User: A tryptophan sits on a loop near the end of my target, beside a mostly helical surface. The target is the damage-inducible protein DinB from Chloroflexota, possibly just one domain of it.

Target sequence: MDDPIATAWQTHGRLNLEFVAAIPAEALAARLNDKGRSVGAILAHLHHNRLAWLEPAAPDLMAGVAKVDKEGMVDTAVLLTALPTSADAIAALLTRSLAAGGKVKGFGGQAASFFGYLVAHESYHHGEIGLILGHTGFALDNKTAYGLWNWK

Starting minibinder, 63 residues: SKKEKVQEQLLSLMKSSRQFFYEFLQAVDNDDDDDNEEEMKRAKKAMIKLFMILVQRIVDDNS

Predicted complex (target, then binder):
Amino acid sequence: MDDPIATAWQTHGRLNLEFVAAIPAEALAARLNDKGRSVGAILAHLHHNRLAWLEPAAPDLMAGVAKVDKEGMVDTAVLLTALPTSADAIAALLTRSLAAGGKVKGFGGQAASFFGYLVAHESYHHGEIGLILGHTGFALDNKTAYGLWNWK
Amino acid sequence: SKKEKVQEQLLSLMKSSRQFFYEFLQAVDNDDDDDNEEEMKRAKKAMIKLFMILVQRIVDDNS
Repeated sequence: MDDPIATAWQTHGRLNLEFVAAIPAEALAARLNDKGRSVGAILAHLHHNRLAWLEPAAPDLMAGVAKVDKEGMVDTAVLLTALPTSADAIAALLTRSLAAGGKVKGFGGQAASFFGYLVAHESYHHGEIGLILGHTGFALDNKTAYGLWNWK
Repeated sequence: SKKEKVQEQLLSLMKSSRQFFYEFLQAVDNDDDDDNEEEMKRAKKAMIKLFMILVQRIVDDNS
């Protein structure tokens, strides 16, 4: 069995892709109000937040990471292409950091805590998306909304 | 094994985190008080920090 943290991160990443794939394309433009981010922008933010941590911690790991426009419209295909690339870079960062004494440069803490931060931050945004979809007529079924599809 | 137990605990905590944030945001949305934005930011930060502590504890307790 590989390291449990890296394995859990990969499970999280797989379930994120299932979540994205379940959102109708027209729902990516949905937002709670004119001041909040749209569903698509929040999903792009997950990717950009990962990059923000990768850049100081392991800039060499960014070479394979797809670019996503922060200010343009984002479609499902772009998200499904980009999110695995940043997820793989984070997995590599976690594996490297655990092998090298556990710290993540730029985070100021251990790789386990960094994993916890990323999962919790992204889980908060999944809840935010679920709220937007419910208010805008695109409510997800319970399996997708809670990420209960396949936890193995 | 220890690794399998840690994996099960991490996955359980991750599932709880998704469920908690979804339910938390639904509960706040039903509140008519729209000036709770700063309390929401503090609650988000505290819950993320709590999750980080719990993950670290799972790892530390099994090392």

How does the binder sit there?

Expert: Its first helix runs from the target's N-terminus past that tryptophan, Trp151, toward His135. Its second lies along target residues Ala112 to Tyr124. All structures here are predictions, and every binding outcome is computed from them rather than measured. Mutated residues always belong to the binder and their contact partners to the target. Each variant is built on, and compared with, the best design so far, the incumbent.

User: What does Lys15Arg/Asp29Tyr do? In the first helix, Lys15 touches target Leu148 and Trp151, while Asp29 meets Leu131 and hydrogen-bonds to His135.

Expert: The pair is expected to help, and both mutations carry forward. Arg15 keeps Trp151. Tyr29 gives up the hydrogen bond but lies against Leu32, Leu131 and His135. A ring plausibly suits those leucines better than a carboxylate, though either mutation could be responsible.

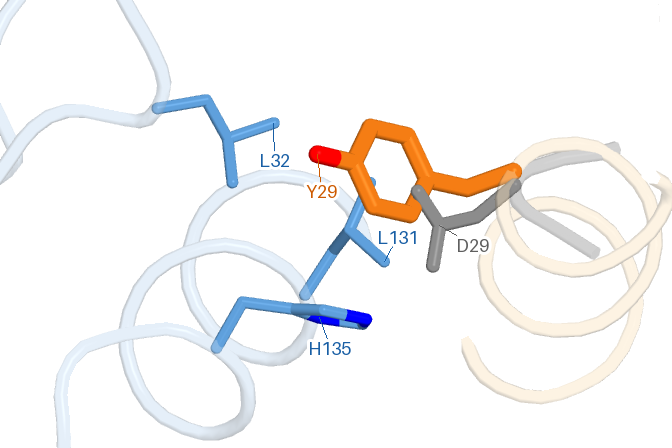
Asp29Tyr, with the old side chain gray, the new one orange, and target Leu32, Leu131 and His135 blue. Each close-up shows one of several predicted models, with close polar atoms joined by dashes; the description keeps to bonds found in a majority of the models.

User: And Gln19Phe/Gln56Asn? Gln19 starts out against target Tyr146, and Gln56, in the second helix, hydrogen-bonds to Ser113.

Expert: This variant is expected to be a much weaker binder. It has no reliable predicted placement, so contacts cannot explain the loss.

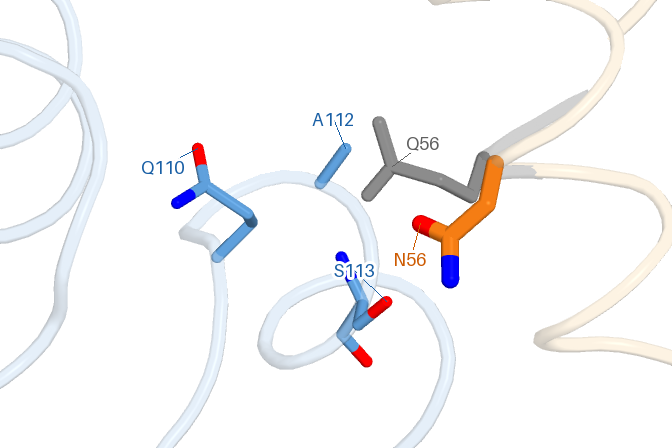
Gln56Asn overlaid on the earlier design's pose, near target Gln110, Ala112 and Ser113.

User: How about Leu11Tyr/Val55Ile? Leu11 rests on target Thr11 and Trp151, and Val55 on Ala112 and Phe115.

Expert: Predicted binding is about the same, so the incumbent stays. Tyr11 adds Ala8 and a hydrogen bond to Thr11, while Ile55 keeps valine's partners. Both seem to be accommodated, but the extra contacts bring no net gain.

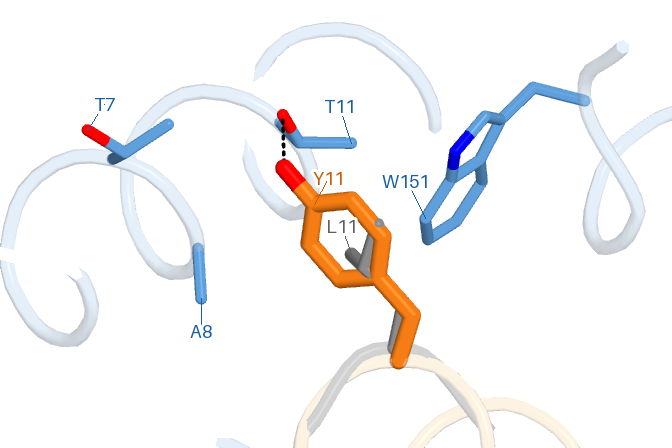
Leu11Tyr beside target Thr7, Ala8, Thr11 and Trp151.

User: What about Arg18Trp/Leu25Phe? Arg18 hydrogen-bonds to target Asn16 and His126 and touches Ser123 and Trp151. Leu25 covers Tyr124, Gly127 and Glu128.

Expert: These mutations are expected to hurt. Trp18 contacts a broad patch and hydrogen-bonds to His12, but arginine's hydrogen bonds are gone. Phe25 adds Leu131. This partly polar spot may prefer a flexible, charged side chain to a rigid indole.

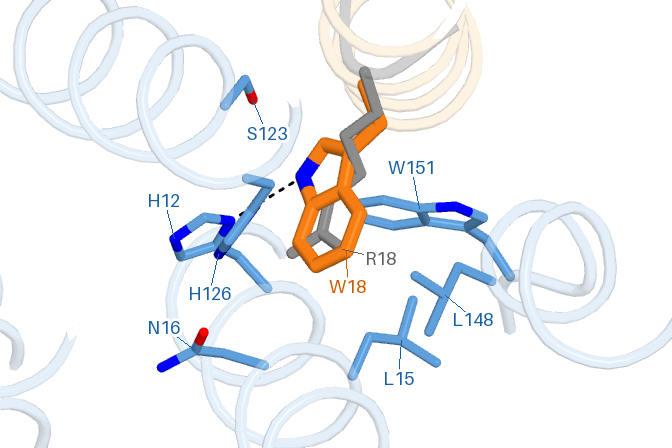
Arg18Trp among target His12, Asn16, His126 and Trp151.

User: Take Glu23Ile/Met52His. Glu23 hydrogen-bonds to target Tyr146, and Met52 spans Phe107, Ser113, Gly116 and Tyr117.

Expert: Expect a weaker binder. Ile23 only grazes Tyr146, and His52 hydrogen-bonds to Ser113 but loses Phe107 and Tyr117. Methionine's long nonpolar chain probably suits those rings better, although the lost Tyr146 bond may also matter.

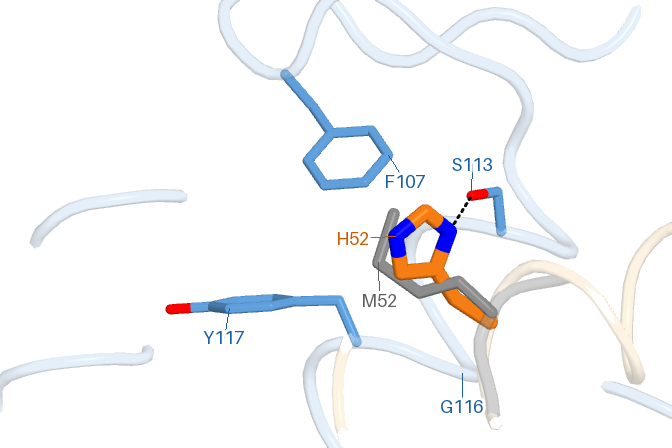
Met52His near target Phe107, Ser113, Gly116 and Tyr117.

User: Where does Arg15Phe/Arg18Asp lead? Both arginines touch target Trp151, and Arg18 also has its bonds to Asn16 and His126.

Expert: It is expected to hurt badly, and no dependable binding pose emerges. Arginine can lie flat on tryptophan and donate hydrogen bonds, which a short, negative aspartate cannot mimic. That is a possible cause, with no contacts to confirm it.

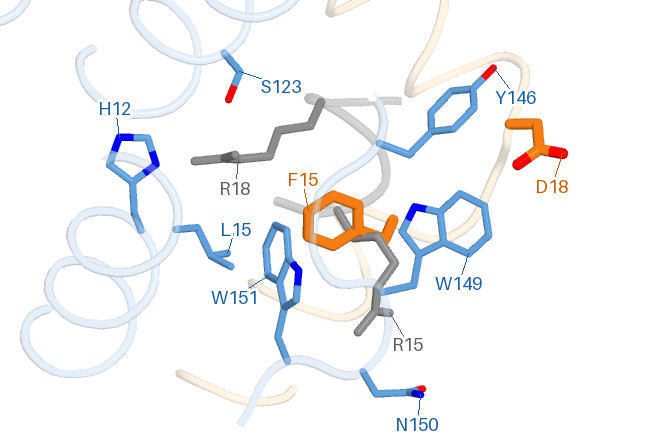
Arg15Phe/Arg18Asp overlaid on the earlier design's pose, near target His12, Trp149 and Trp151.

User: Consider Tyr22Leu/Lys44His. Tyr22 meets target Gly130, Ala145 and Tyr146, while Lys44, in the second helix, leans on Tyr124.

Expert: The variant is expected to bind more weakly. Leu22 trades Gly130 for Gly127, and His44 adds a hydrogen bond to His121. Glycine leaves a flat patch on a helix, which a ring may cover better than leucine, but the two effects cannot be separated.

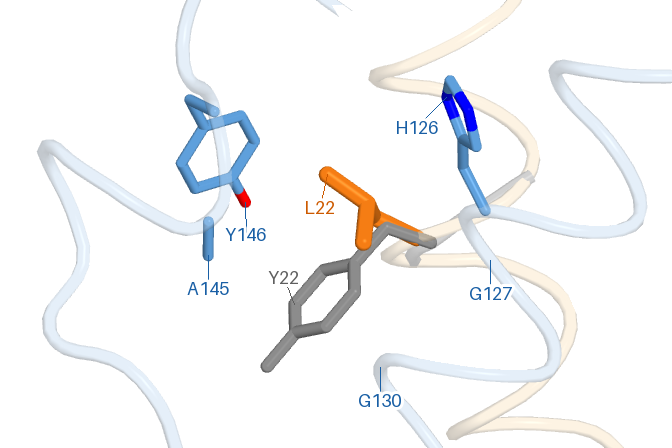
Tyr22Leu beside target Gly127, Gly130, Ala145 and Tyr146.

User: What happens with Leu25Phe/Asn30Gln? Leu25 sits over target Tyr124, Gly127 and Glu128, and Asn30 just brushes His135.

Expert: Little change is expected, and neither mutation is kept. Phe25 again reaches Leu131, while Gln30 finds no lasting partner. Phenylalanine thus looks tolerated, which points to Arg18Trp as the likelier problem in their earlier pairing.

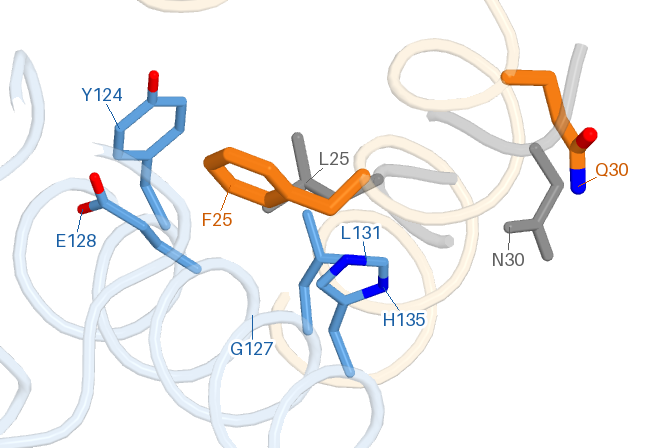
Leu25Phe/Asn30Gln along target Tyr124, Gly127, Glu128, Leu131 and His135.

User: And Lys3Val/Met14Tyr? Lys3 touches target Pro4, and Met14 nestles among Ala8, His12, Val119 and Trp151.

Expert: This is expected to be a far weaker binder. Val3 meets Met1 instead. Tyr14 hydrogen-bonds to His12 but loses Ala8, and binder Gln7 and Leu10 also shed contacts. A stiff ring may pry the helix away where methionine bends to fit.

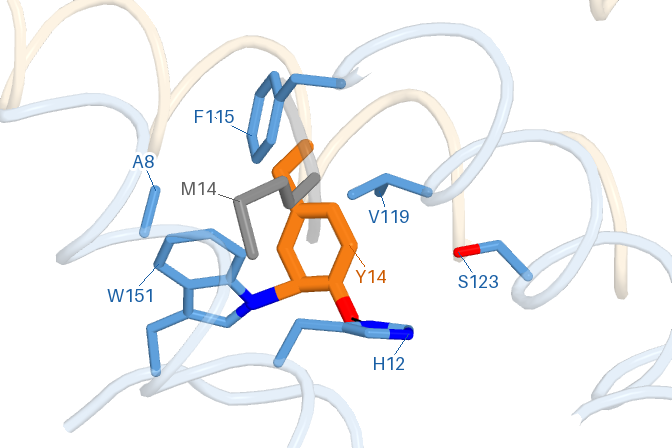
Met14Tyr among target Ala8, His12, Val119 and Trp151.

User: How does Val55Met/Gln56Leu fare? Val55 contacts target Ala112 and Phe115, and Gln56 bonds to Ser113.

Expert: It is expected to hurt. Met55 shifts from Ala112 to Gly116, and Leu56 swaps the hydrogen bond for contact with Gln110 and Ala112. Binder Phe51 loses Gly116 and Val119, suggesting that the longer methionine disturbs close packing between the helices.

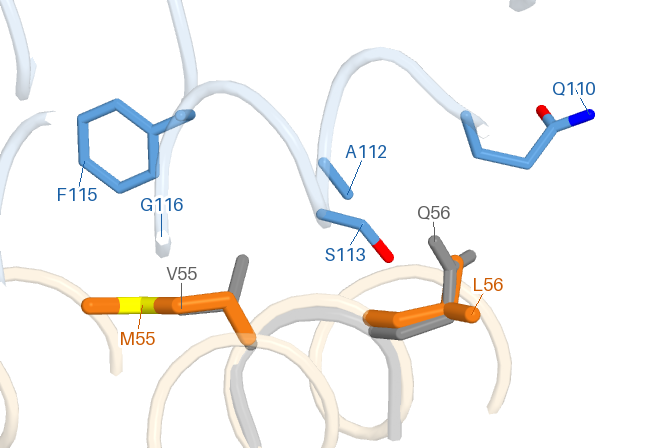
Val55Met/Gln56Leu facing target Gln110, Ala112, Ser113, Phe115 and Gly116.

User: What of Phe21Thr/Lys44Tyr? Both original residues touch target Tyr124, and Phe21 also covers Ser123.

Expert: A weaker binder is expected. Thr21 keeps only Tyr124, Tyr44 adds His121, and binder Tyr22 and Glu23 lose Tyr146. Threonine probably underfills the ring's place, though replacing Lys44 could contribute, as it also accompanied an earlier loss.

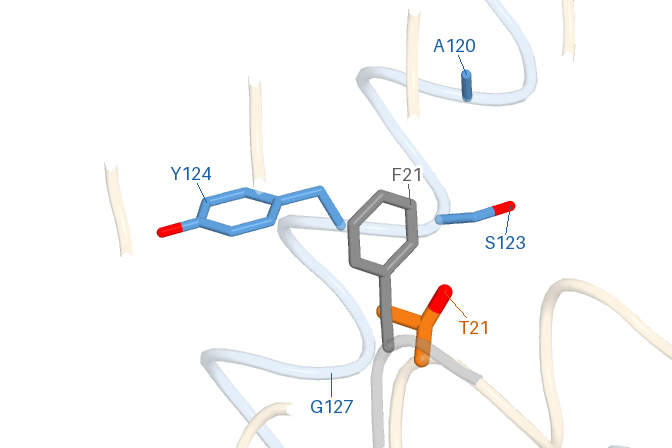
Phe21Thr near target Ala120, Ser123, Tyr124 and Gly127.

User: Suppose the mutations are Leu10Phe/Phe21Tyr. Leu10 fits against target Pro4, Ile5 and Ala8, and Phe21 against Ser123 and Tyr124.

Expert: They are expected to hurt a great deal. Phe10 exchanges Ala8 for Phe115, binder Val59 loses Ile5, and Tyr21 adds Ala120. The ring at 10 may crowd its niche, or the hydroxyl at 21 may be buried without a partner.

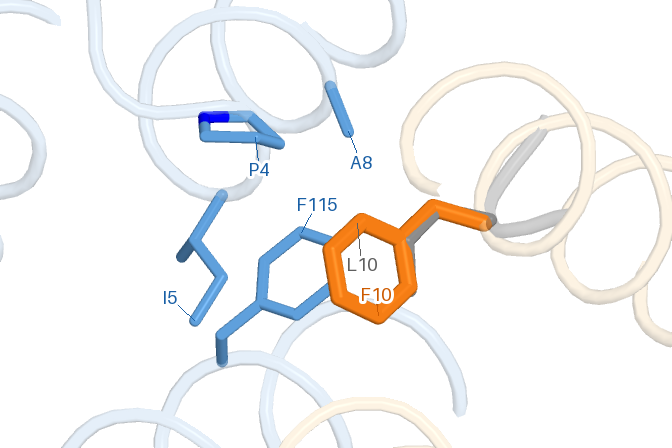
Leu10Phe beside target Pro4, Ile5, Ala8 and Phe115.

User: What about Phe51His/Val55Trp? Phe51 lies over target Gly116, Val119 and Ala120, near Val55 on Ala112 and Phe115.

Expert: Predicted binding is much weaker. His51 retains only Ala120, Trp55 leaves Ala112 for Gly116, and binder Met52 loses Gly116. Histidine is probably too polar for this hydrophobic stretch, and tryptophan may be too bulky.

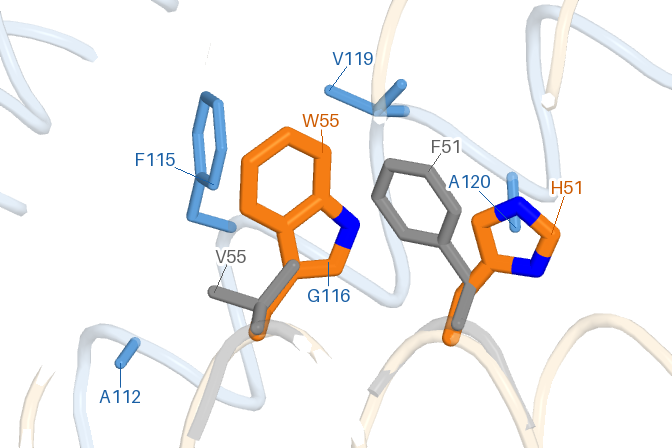
Phe51His/Val55Trp against target Ala112, Phe115, Gly116, Val119 and Ala120.

User: And Leu11Tyr/Gln56Lys, replacing the leucine on target Thr11 and Trp151 and the glutamine bonded to Ser113?

Expert: The variant is expected to bind about as well as the incumbent, which stays. Tyr11 again gains Ala8 and bonds to Thr11, while Lys56 hardly reaches Gln110 and Ser113. The Ser113 bond therefore looks dispensable, unless tyrosine compensates for it.

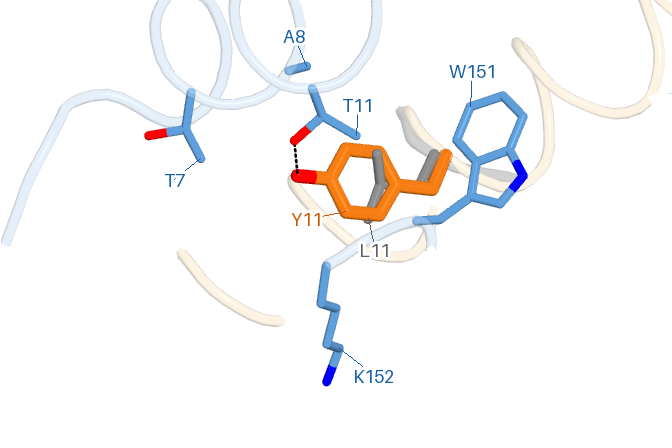
Leu11Tyr near target Ala8, Thr11, Trp151 and Lys152.

User: How about Leu10Trp/Met52Phe? Leu10 has target Pro4, Ile5 and Ala8 as partners, and Met52 has Phe107, Ser113, Gly116 and Tyr117.

Expert: The pair is expected to hurt severely. The prediction settles on no trustworthy pose, so crowding is only a guess, though both rings tried at position 10 accompany large losses.

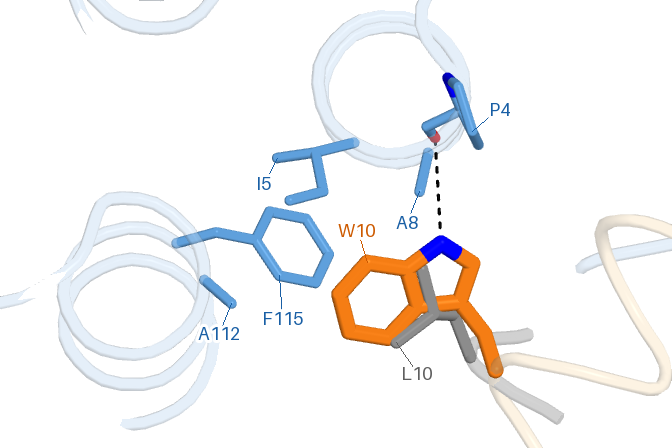
Leu10Trp near target Pro4, Ile5, Ala8 and Phe115.

User: What does Gln7Leu/Ser17Ile do? In the first helix, Gln7 touches target Thr7, and Ser17 skims Ala120 and Ser123.

Expert: This variant is expected to be a stronger binder and becomes the incumbent. Leu7 spreads across Met1, Thr7 and Ala8, and Ile17 settles on Ala120. Nonpolar side chains likely cover these patches better, though neither is tested alone. Meanwhile, binder Leu11 and Met14 lose Trp151, and Arg18 trades its His126 bond for one to the backbone of Leu148.

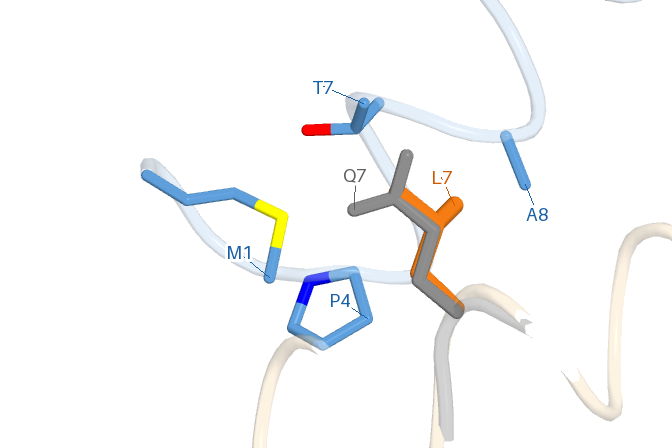
Gln7Leu beside target Met1, Pro4, Thr7 and Ala8.

User: Which design is best overall?

Expert: The one carrying Gln7Leu/Lys15Arg/Ser17Ile/Asp29Tyr. It is expected to be a far stronger binder than the start, and its interface is predicted with confidence.

Final sequence: SKKEKVLEQLLSLMRSIRQFFYEFLQAVYNDDDDDNEEEMKRAKKAMIKLFMILVQRIVDDNS

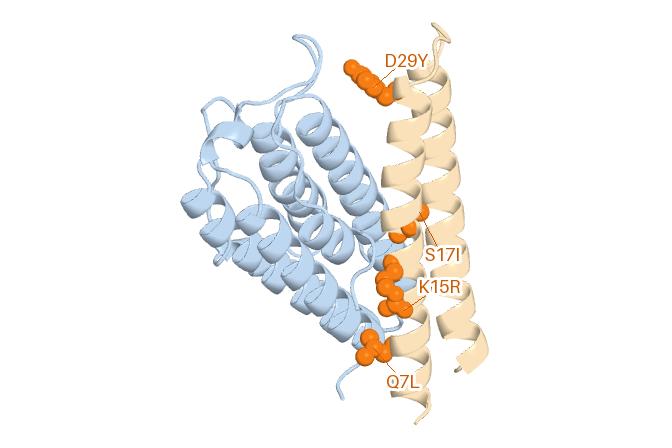
The final complex, with the target pale blue, the binder pale orange and the changed side chains as orange spheres.

User: So what does this target want from a binder?

Expert: The predictions favor a close-fitting hydrophobic face, with the caveat that every mutation comes paired with another. On the binder's first helix, they favor Leu7, Leu10 and flexible Met14 against the target's N-terminal helix, Ile17 on Ala120, and Phe21 and Leu25 around Tyr124. Tyr22 covers Gly127 and Gly130, and Tyr29 reaches Leu32 and Leu131. Arginines at 15 and 18 suit the loop bearing Trp151.

On the second helix, Ile48, Phe51, Met52 and a compact, branched residue at 55 cover the stretch from Ala112 to His121, with Lys44 on Tyr124. Binder positions 11, 25 and 56 appear to allow some variation.

The predictions argue against rings at 10, 14 and 18, acid at 18, histidine at 51 or 52, long or bulky side chains at 55, and shrinking the rings at 21 and 22. A new hydrogen bond is not enough to improve predicted binding here, while both gains come with added nonpolar contact from formerly polar positions.